The target is a bacterial Activator of Hsp90 ATPase homologue 1/2-like C-terminal domain-containing protein.

Target sequence: MSAKPVEIIEIFDTSIDKVWTALTTKSAFDKWYFDIETFVPEVGFDFEFYGGSYLHHCKIVEIEPTKKLVYTWKYPVYEGNSIVTFRLEELTDEIGPQTKLTLIHEGIETFPPDDKNFSRESFEAGWTEIIRISLKNYLEGNSEEDSKVE

Starting minibinder: SKKYEEKLKKIDEYFDKQMKELAKIVLKEKGFEDDEITEELIQELVNEMLKHPGFFTQYMAFKRSKLLKKLLQ

Structure prediction before any mutation:
Amino acid sequence: MSAKPVEIIEIFDTSIDKVWTALTTKSAFDKWYFDIETFVPEVGFDFEFYGGSYLHHCKIVEIEPTKKLVYTWKYPVYEGNSIVTFRLEELTDEIGPQTKLTLIHEGIETFPPDDKNFSRESFEAGWTEIIRISLKNYLEGNSEEDSKVE
Amino acid sequence: SKKYEEKLKKIDEYFDKQMKELAKIVLKEKGFEDDEITEELIQELVNEMLKHPGFFTQYMAFKRSKLLKKLLQ
């Protein structure tokens, strides 16, 4: 049960270049993702960020501009290694540019198995929120989070 | 401070709405039809998601913190 990767597929009504920029630019991350202080889209680049009190460490292991971004995903204080893959595909649509993003998170089962903080269900819910709501709102020019509270 | 408290309430209402929207998405992905997705089922899933502190709740806390910082500026 716990060996199944998390997979999220979403289609954005925007160009593939804009999606790629959102996945690789610090100023975009500040709007939809996490506070990642520095990001250089090159194989071998290491970066860290906090999700709440949890430190994350990632290393880019594969990059194909506008097509694929792969980085390892681990928590330095904890055992386990996982891999996150973003894959982009330009869709042919008569209405306008559309981009399909597929997120795959593999190896979640290698994290401490009795710790609910690393459950597959939590990662699936989190990635669904991040991709289907936060990233979608950012890319489609919809800042509902800010406007609805102001 | 009434204006501040009203903004906190709006933030709480926004995130409650977002949790329910997320739950609906998850239910549709599991194959539930619109007429099968009741408010009770939605709330049950929201409660279940909140029982598991972890990546999801850490991201939601991050989003809330960013909005709160904006209100204090």
């Amino acid at each position: 049960m716990s060996a199944k990767p998390v997979e999220i597929i979403e289609i954005f009504d925007t160009s593939i270049d804009k999606v790629w920029t959102a996945l690789t630019t610090k100023s975009a991350f500040d709007k939809w993702y996490f506070d990642i202080e520095t990001f250089v889209p090159e194989v071998g680049f290491d970066f860290e960020f906090y999700g709440g009190s949890y430190l994350h460490h990632c290393k880019i292991v594969e990059i194909e501009p506008t097509k694929k971004l792969v980085y390892t995903w681990k928590y330095p204080v904890y055992e386990g290694n996982s891999i996150v893959t973003f894959r982009l595909e330009e869709l042919t649509d008569e209405i306008g540019p559309q981009t399909k993003l597929t997120l795959i998170h593999e190896g979640i089962e290698t994290f401490p198995p009795d710790d609910k903080n690393f459950s597959r269900e939590s990662f699936e819910a989190g990635w669904t929120e991040i991709i289907r709501i936060s990233l979608k709102n950012y890319l489609e020019g919809n800042s509902e989070e800010d406007s609805k509270v102001e | 401070s009434k204006k501040y408290e009203e903004k906190l309430k709006k933030i709480d209402e926004y995130f409650d709405k977002q949790m329910k929207e997320l739950a609906k998405i998850v239910l549709k992905e599991k194959g539930f039809e619109d007429d099968e997705i009741t408010e009770e089922l939605i709330q049950e899933l929201v409660n279940e998601m909140l029982k598991h502190p972890g990546f999801f709740t850490q991201y939601m806390a991050f989003k809330r913190s960013k909005l709160l910082k904006k209100l204090l500026q």

All structures here are predicted, and the binding outcomes are computed from them rather than measured.

The binder with K10W+K17Y+G54T+F62P is predicted to fall far short of the starting design. It cannot be placed reliably on the target. Binder F62 originally lies against target F34 and D35, and a proline here probably both removes that contact and disrupts the third helix, although the other mutations may contribute.

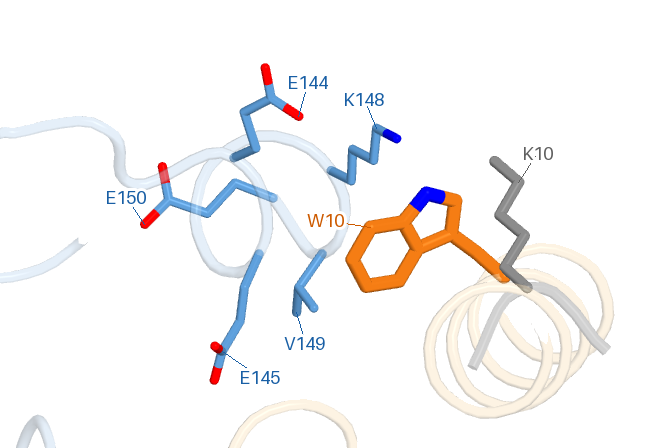
K10W near target E144, K148 and V149, with the old side chain gray, the new one orange and target residues blue. Here and below, any dashes link polar atoms that lie close in one sampled model; the text counts only contacts that most of the models share.

K10L+F55S+L67R strongly disfavors binding in the prediction, again leaving no dependable pose. Binder K10 and L67 only graze the target, whereas F55 sits among target F34, W73, F123, G126, W127 and I130. A small, polar serine cannot fill this hydrophobic pocket, making F55S the likeliest cause.

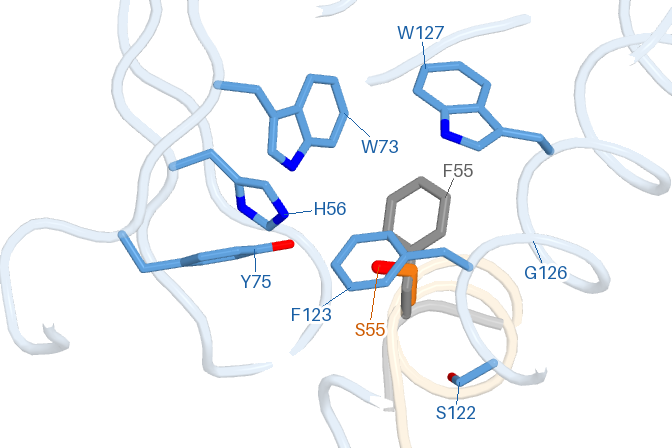
F55S with target W73, F123 and W127.

In the P53E+K66M mutant, the predicted hold on the target is stronger. The binder's loop proline made little contact, but E53 lies against target G52 and Y54 and hydrogen-bonds to S53 and N117. These gains plausibly outweigh the loss of binder K66's hydrogen bond to the target D30 backbone. Both mutations are carried forward.

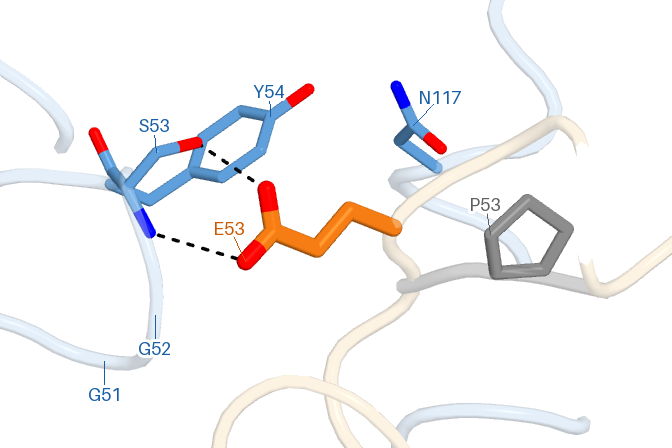
P53E with target G52, S53, Y54 and N117.

The set M49L+H52Y+Y59F is predicted to far outperform the best design so far, and replaces it. In the binder's second helix, L49 reaches target A125, where methionine had no steady partner, and the loop residue Y52 rests against target K116 and N117, which histidine only brushed. Binder F59 gives up hydrogen bonds to target W32 and S134 but keeps the ring contacts with Y33, F34, E129 and I130. The added contact surface may explain the gain.

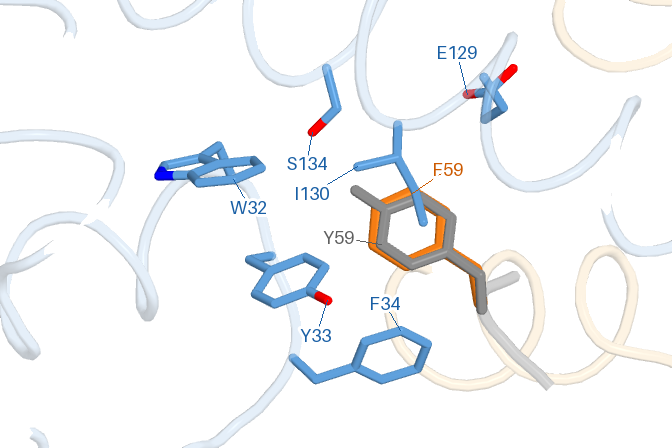
Y59F with target W32, Y33, F34 and S134.

The binder with D35E+Y52H is predicted to bind far less well than the best design so far. Binder residue 35 has no steady target contact in either form, which casts suspicion on the loss of tyrosine. Histidine still meets target K116 and N117, however, so the contacts do not explain the size of the drop.

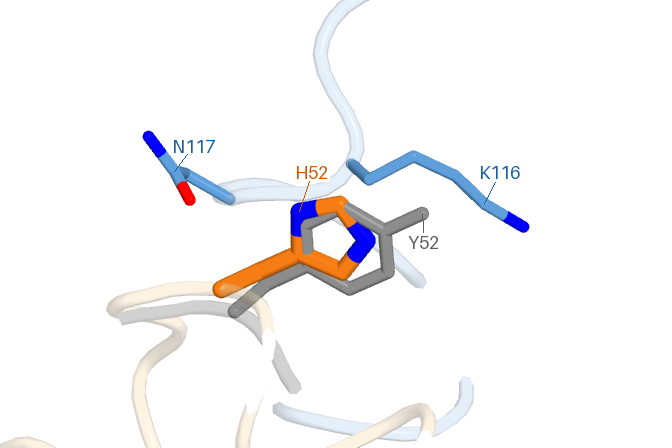
Y52H with target K116 and N117.

E29D+E33K+T57V has a roughly neutral influence on predicted binding and is not kept. In the binder's first helix, the shorter D29 preserves the salt bridge to target R132, while binder positions 33 and 57 contribute little before or after.

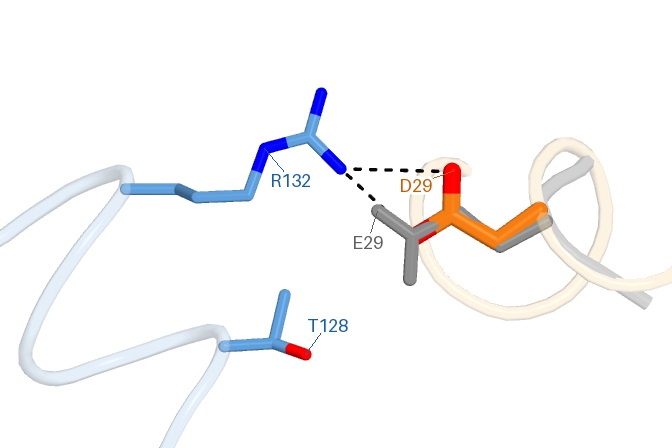
E29D with target T128 and R132.

In the L22A+L49V mutant, the modelled hold is much weaker. Binder L22 lay across target A125, T128, E129 and I133, which alanine hardly reaches, and V49 loses the contact with target A125. Both side chains shrink beside the same target helix, so their effects cannot be separated here.

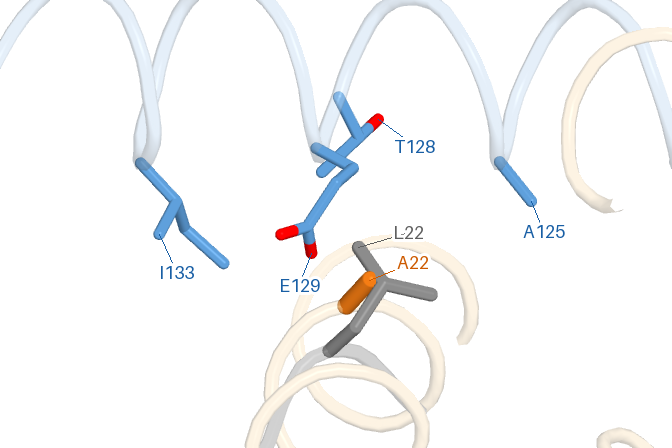
L22A with target A125, T128, E129 and I133.

L49P alone is predicted to do far worse than the best design so far, with no reliable bound arrangement. Proline removes the leucine that met target A125 and, lacking a backbone amide hydrogen, probably distorts the binder's second helix.

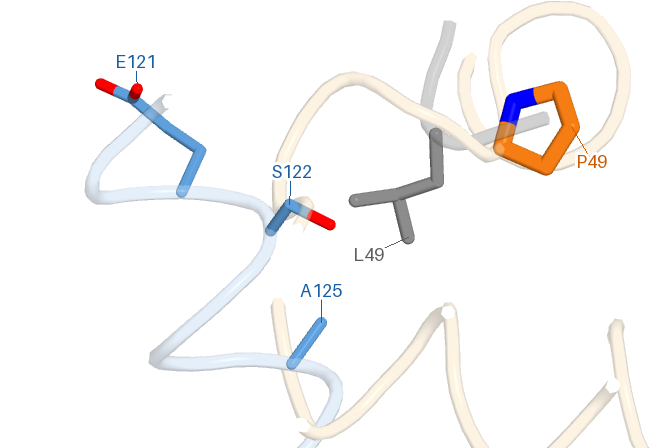
L49P laid onto the earlier design's pose, near target E121, S122 and A125.

The binder with F55M+Q58E is likewise expected to underperform by a wide margin, and its position on the target is uncertain. Flexible methionine may fill the aromatic pocket less well than phenylalanine, while glutamate introduces a charge where binder Q58 lay against target G51 and Y54. Either could be responsible.

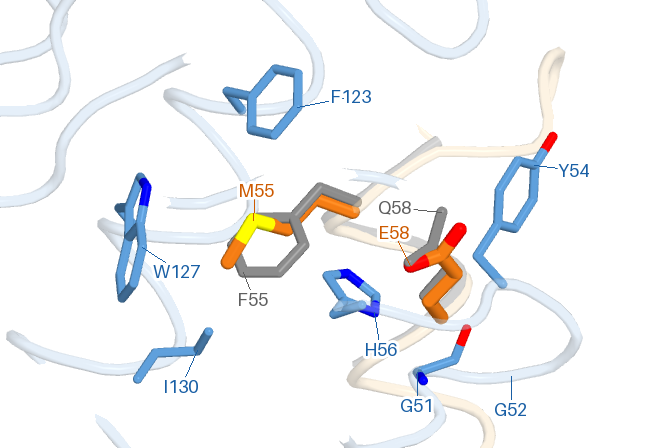
F55M+Q58E with target G51, Y54, F123 and W127.

Y14R+Y52Q strongly disfavors predicted binding. Binder Y14 lay against target E145 and V149, but arginine only skims V149 and forms no salt bridge with the nearby acids. Binder Q52 keeps target K116 and loses N117. The loss of two broad aromatic surfaces is a plausible explanation.

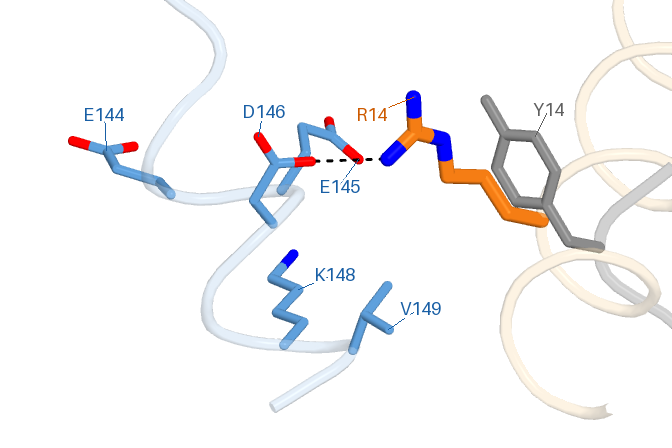
Y14R with target E145, D146 and V149.

In the F59Y mutant, the computed hold is essentially unchanged, and phenylalanine stays. The restored hydroxyl regains hydrogen bonds to the target W32 backbone and S134 without evident benefit. This suggests that the earlier large gain came mainly from M49L, H52Y or both.

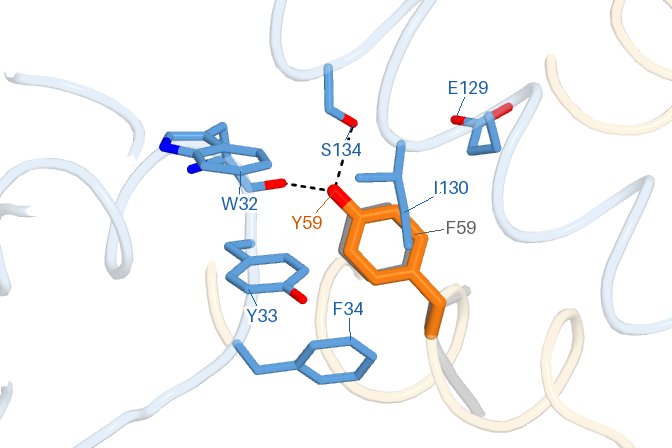
F59Y with target W32, F34 and S134.

The set F59I+K63Y+L67K is predicted to fall far below the best design so far. Of the former ring's partners, binder I59 retains only target F34 and I130. Binder Y63 hydrogen-bonds to target W32 and S134 but forfeits lysine's salt bridge to E129, and binder residue 67 remains peripheral. The new hydrogen bonds apparently fail to offset the combined losses.

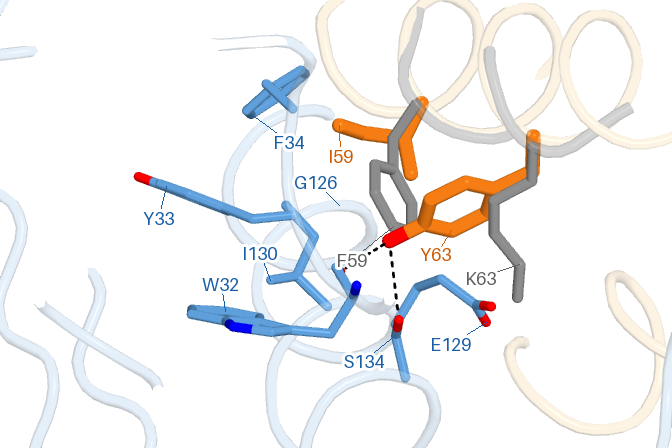
F59I+K63Y with target W32, F34, E129 and S134.

The binder with K17D+F59V is predicted to roughly match the best design so far, and is not adopted. Binder V59 loses target Y33 and S134 but touches F34, G126, E129 and I130, while K17D removes a positive charge near target K148. That relief may mask a cost, but a ring at binder position 59 appears not to be indispensable.

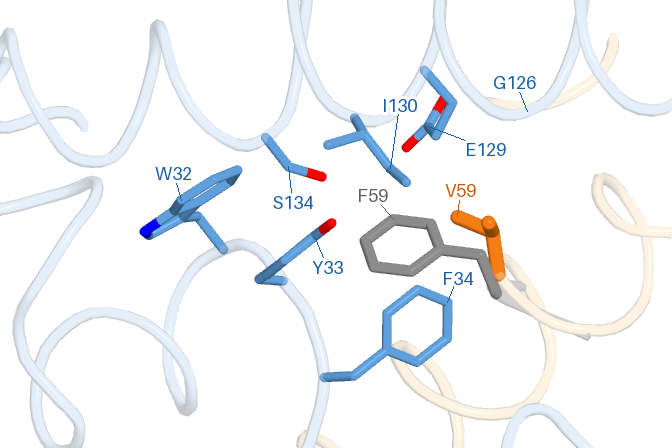
F59V with target F34, G126, E129 and I130.

Q18L+I25L+E29D+M66K favors binding in the prediction, giving a new best design so far. In the binder's first helix, L18 trades a hydrogen bond to target E129 for nonpolar contact with E129 and I133, L25 adds target R132 to its contacts with T128 and I133, and D29 keeps its salt bridge. Binder K66 recovers its bond to the target D30 backbone. Better coverage of the target helix may help, though no mutation is isolated.

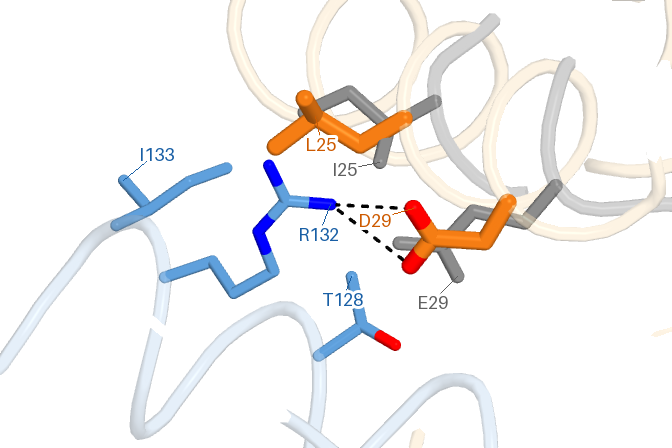
I25L+E29D with target T128, R132 and I133.

In the E21V+F59M mutant, the predicted hold is weaker. Binder V21 largely withdraws from target I133, and M59 loses target Y33 and S134 while gaining G126. Since valine at 59 made the same contacts in a tolerated mutant, E21V may account for part of the decline.

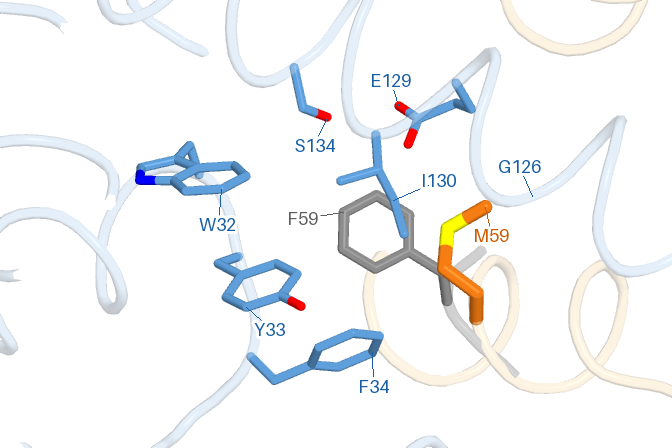
F59M with target Y33, F34, G126 and S134.

L22G is predicted to outperform the best design so far and is carried forward. Glycine gives up most of leucine's contact with target A125, T128 and E129, and binder L18 also loses contacts. Meanwhile, binder F56 reaches target E129, binder K63 switches from E129 to the target K31 backbone, and binder K66 gains a salt bridge to target D35. Removing bulk may let the binder settle differently, which hints that L49V was the costlier partner of L22A.

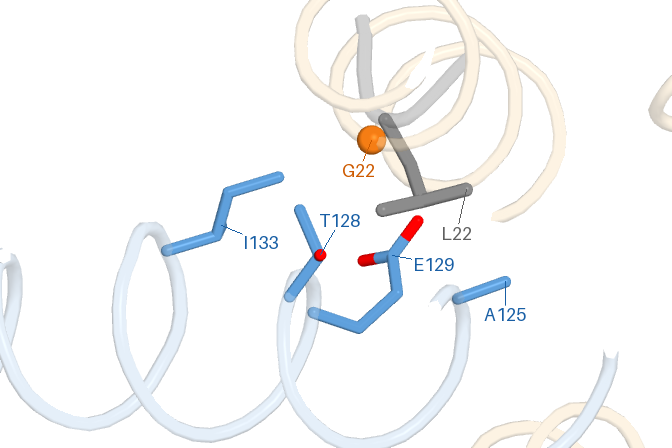
L22G with target A125, T128, E129 and I133.

The binder with L49V+F59D is predicted to do far worse than the best design so far. Binder D59 retains contact only with target I130 and brings a negative charge close to E129, a probable repulsion in a largely hydrophobic site. Binder V49 still touches target A125 but may share the blame.

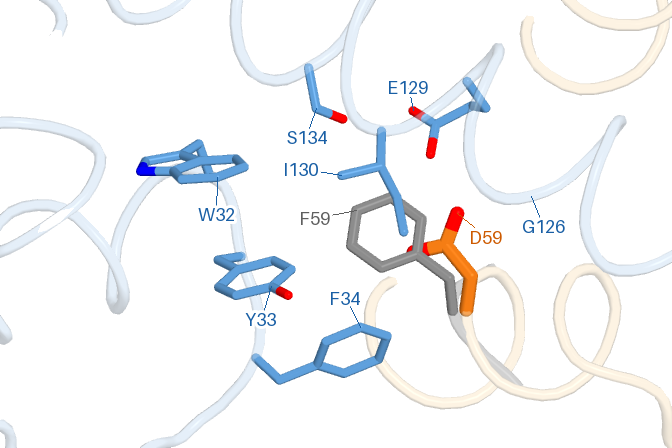
F59D with target F34, E129 and I130.

E53N+F56P+F62I disfavors modelled binding. Binder N53 keeps the backbone bond to target N117 but loses S53 and Y54. Binder P56, having no amide hydrogen to donate, loses the hydrogen bonds to target S122, and binder I62 leaves target F34 and D35 for G51. Each loss could contribute.

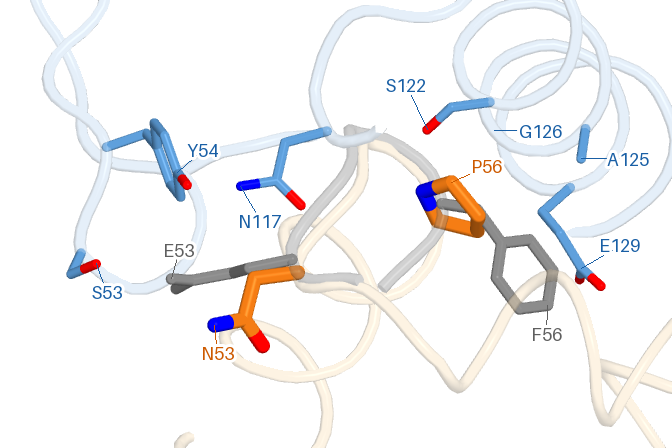
E53N+F56P with target S53, Y54, N117 and S122.

In the F55Y+F56A+F62L mutant, the predicted hold is much weaker. Binder Y55 keeps target F123 and G126 but loses F34, W73, W127 and I130, suggesting that the pocket accommodates a hydroxyl poorly. Binder A56 retains only target A125, and binder L62 only target F34, so the whole aromatic face of the third helix is diminished.

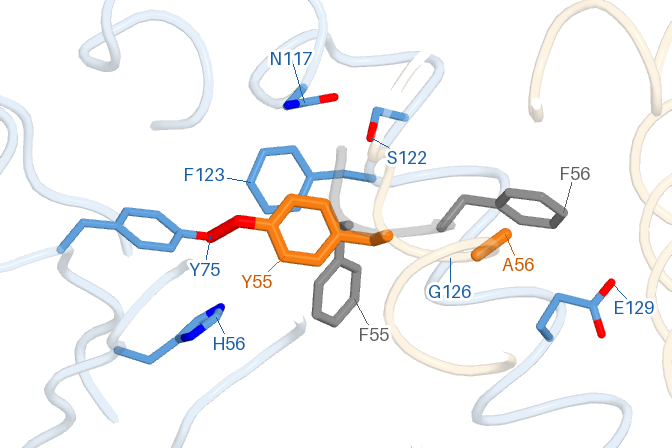
F55Y+F56A with target S122, F123 and G126.

The best design overall is therefore the L22G mutant, which differs from the start by Q18L+L22G+I25L+E29D+M49L+H52Y+P53E+Y59F. It has a confidently modelled interface and is predicted to bind far better than the starting design.

Final sequence: SKKYEEKLKKIDEYFDKLMKEGAKLVLKDKGFEDDEITEELIQELVNELLKYEGFFTQFMAFKRSKLLKKLLQ

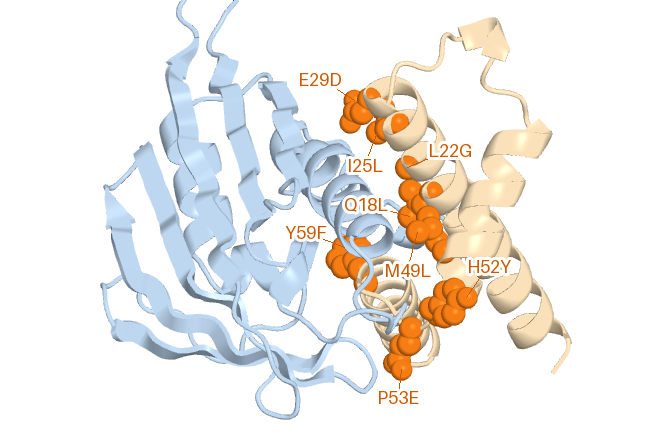
The final complex, with the target pale blue, the binder pale orange and side chains that differ from the start as orange spheres.

Against this target, the predictions favor a hydrophobic face on the binder's third helix: F55 in the pocket around target W73, F123 and W127, F56 along target S122 to E129, and F62 against target F34. Every mutant altering one of these fares worse, though always alongside other mutations. Binder position 59 accepts phenylalanine or tyrosine, and valine in one combination.

Around this core, the predictions favor binder L49 against target A125, Y52 against target K116, and E53 hydrogen-bonding to target S53. The first helix is well served by leucine at 25, an acid at 29 facing target R132 and, in the final setting, glycine at 22, while binder K66 suits target D30 and D35. They argue against prolines in the contacting helices, polar side chains at binder position 55, a negative charge at 59, and smaller side chains at 49 or 52.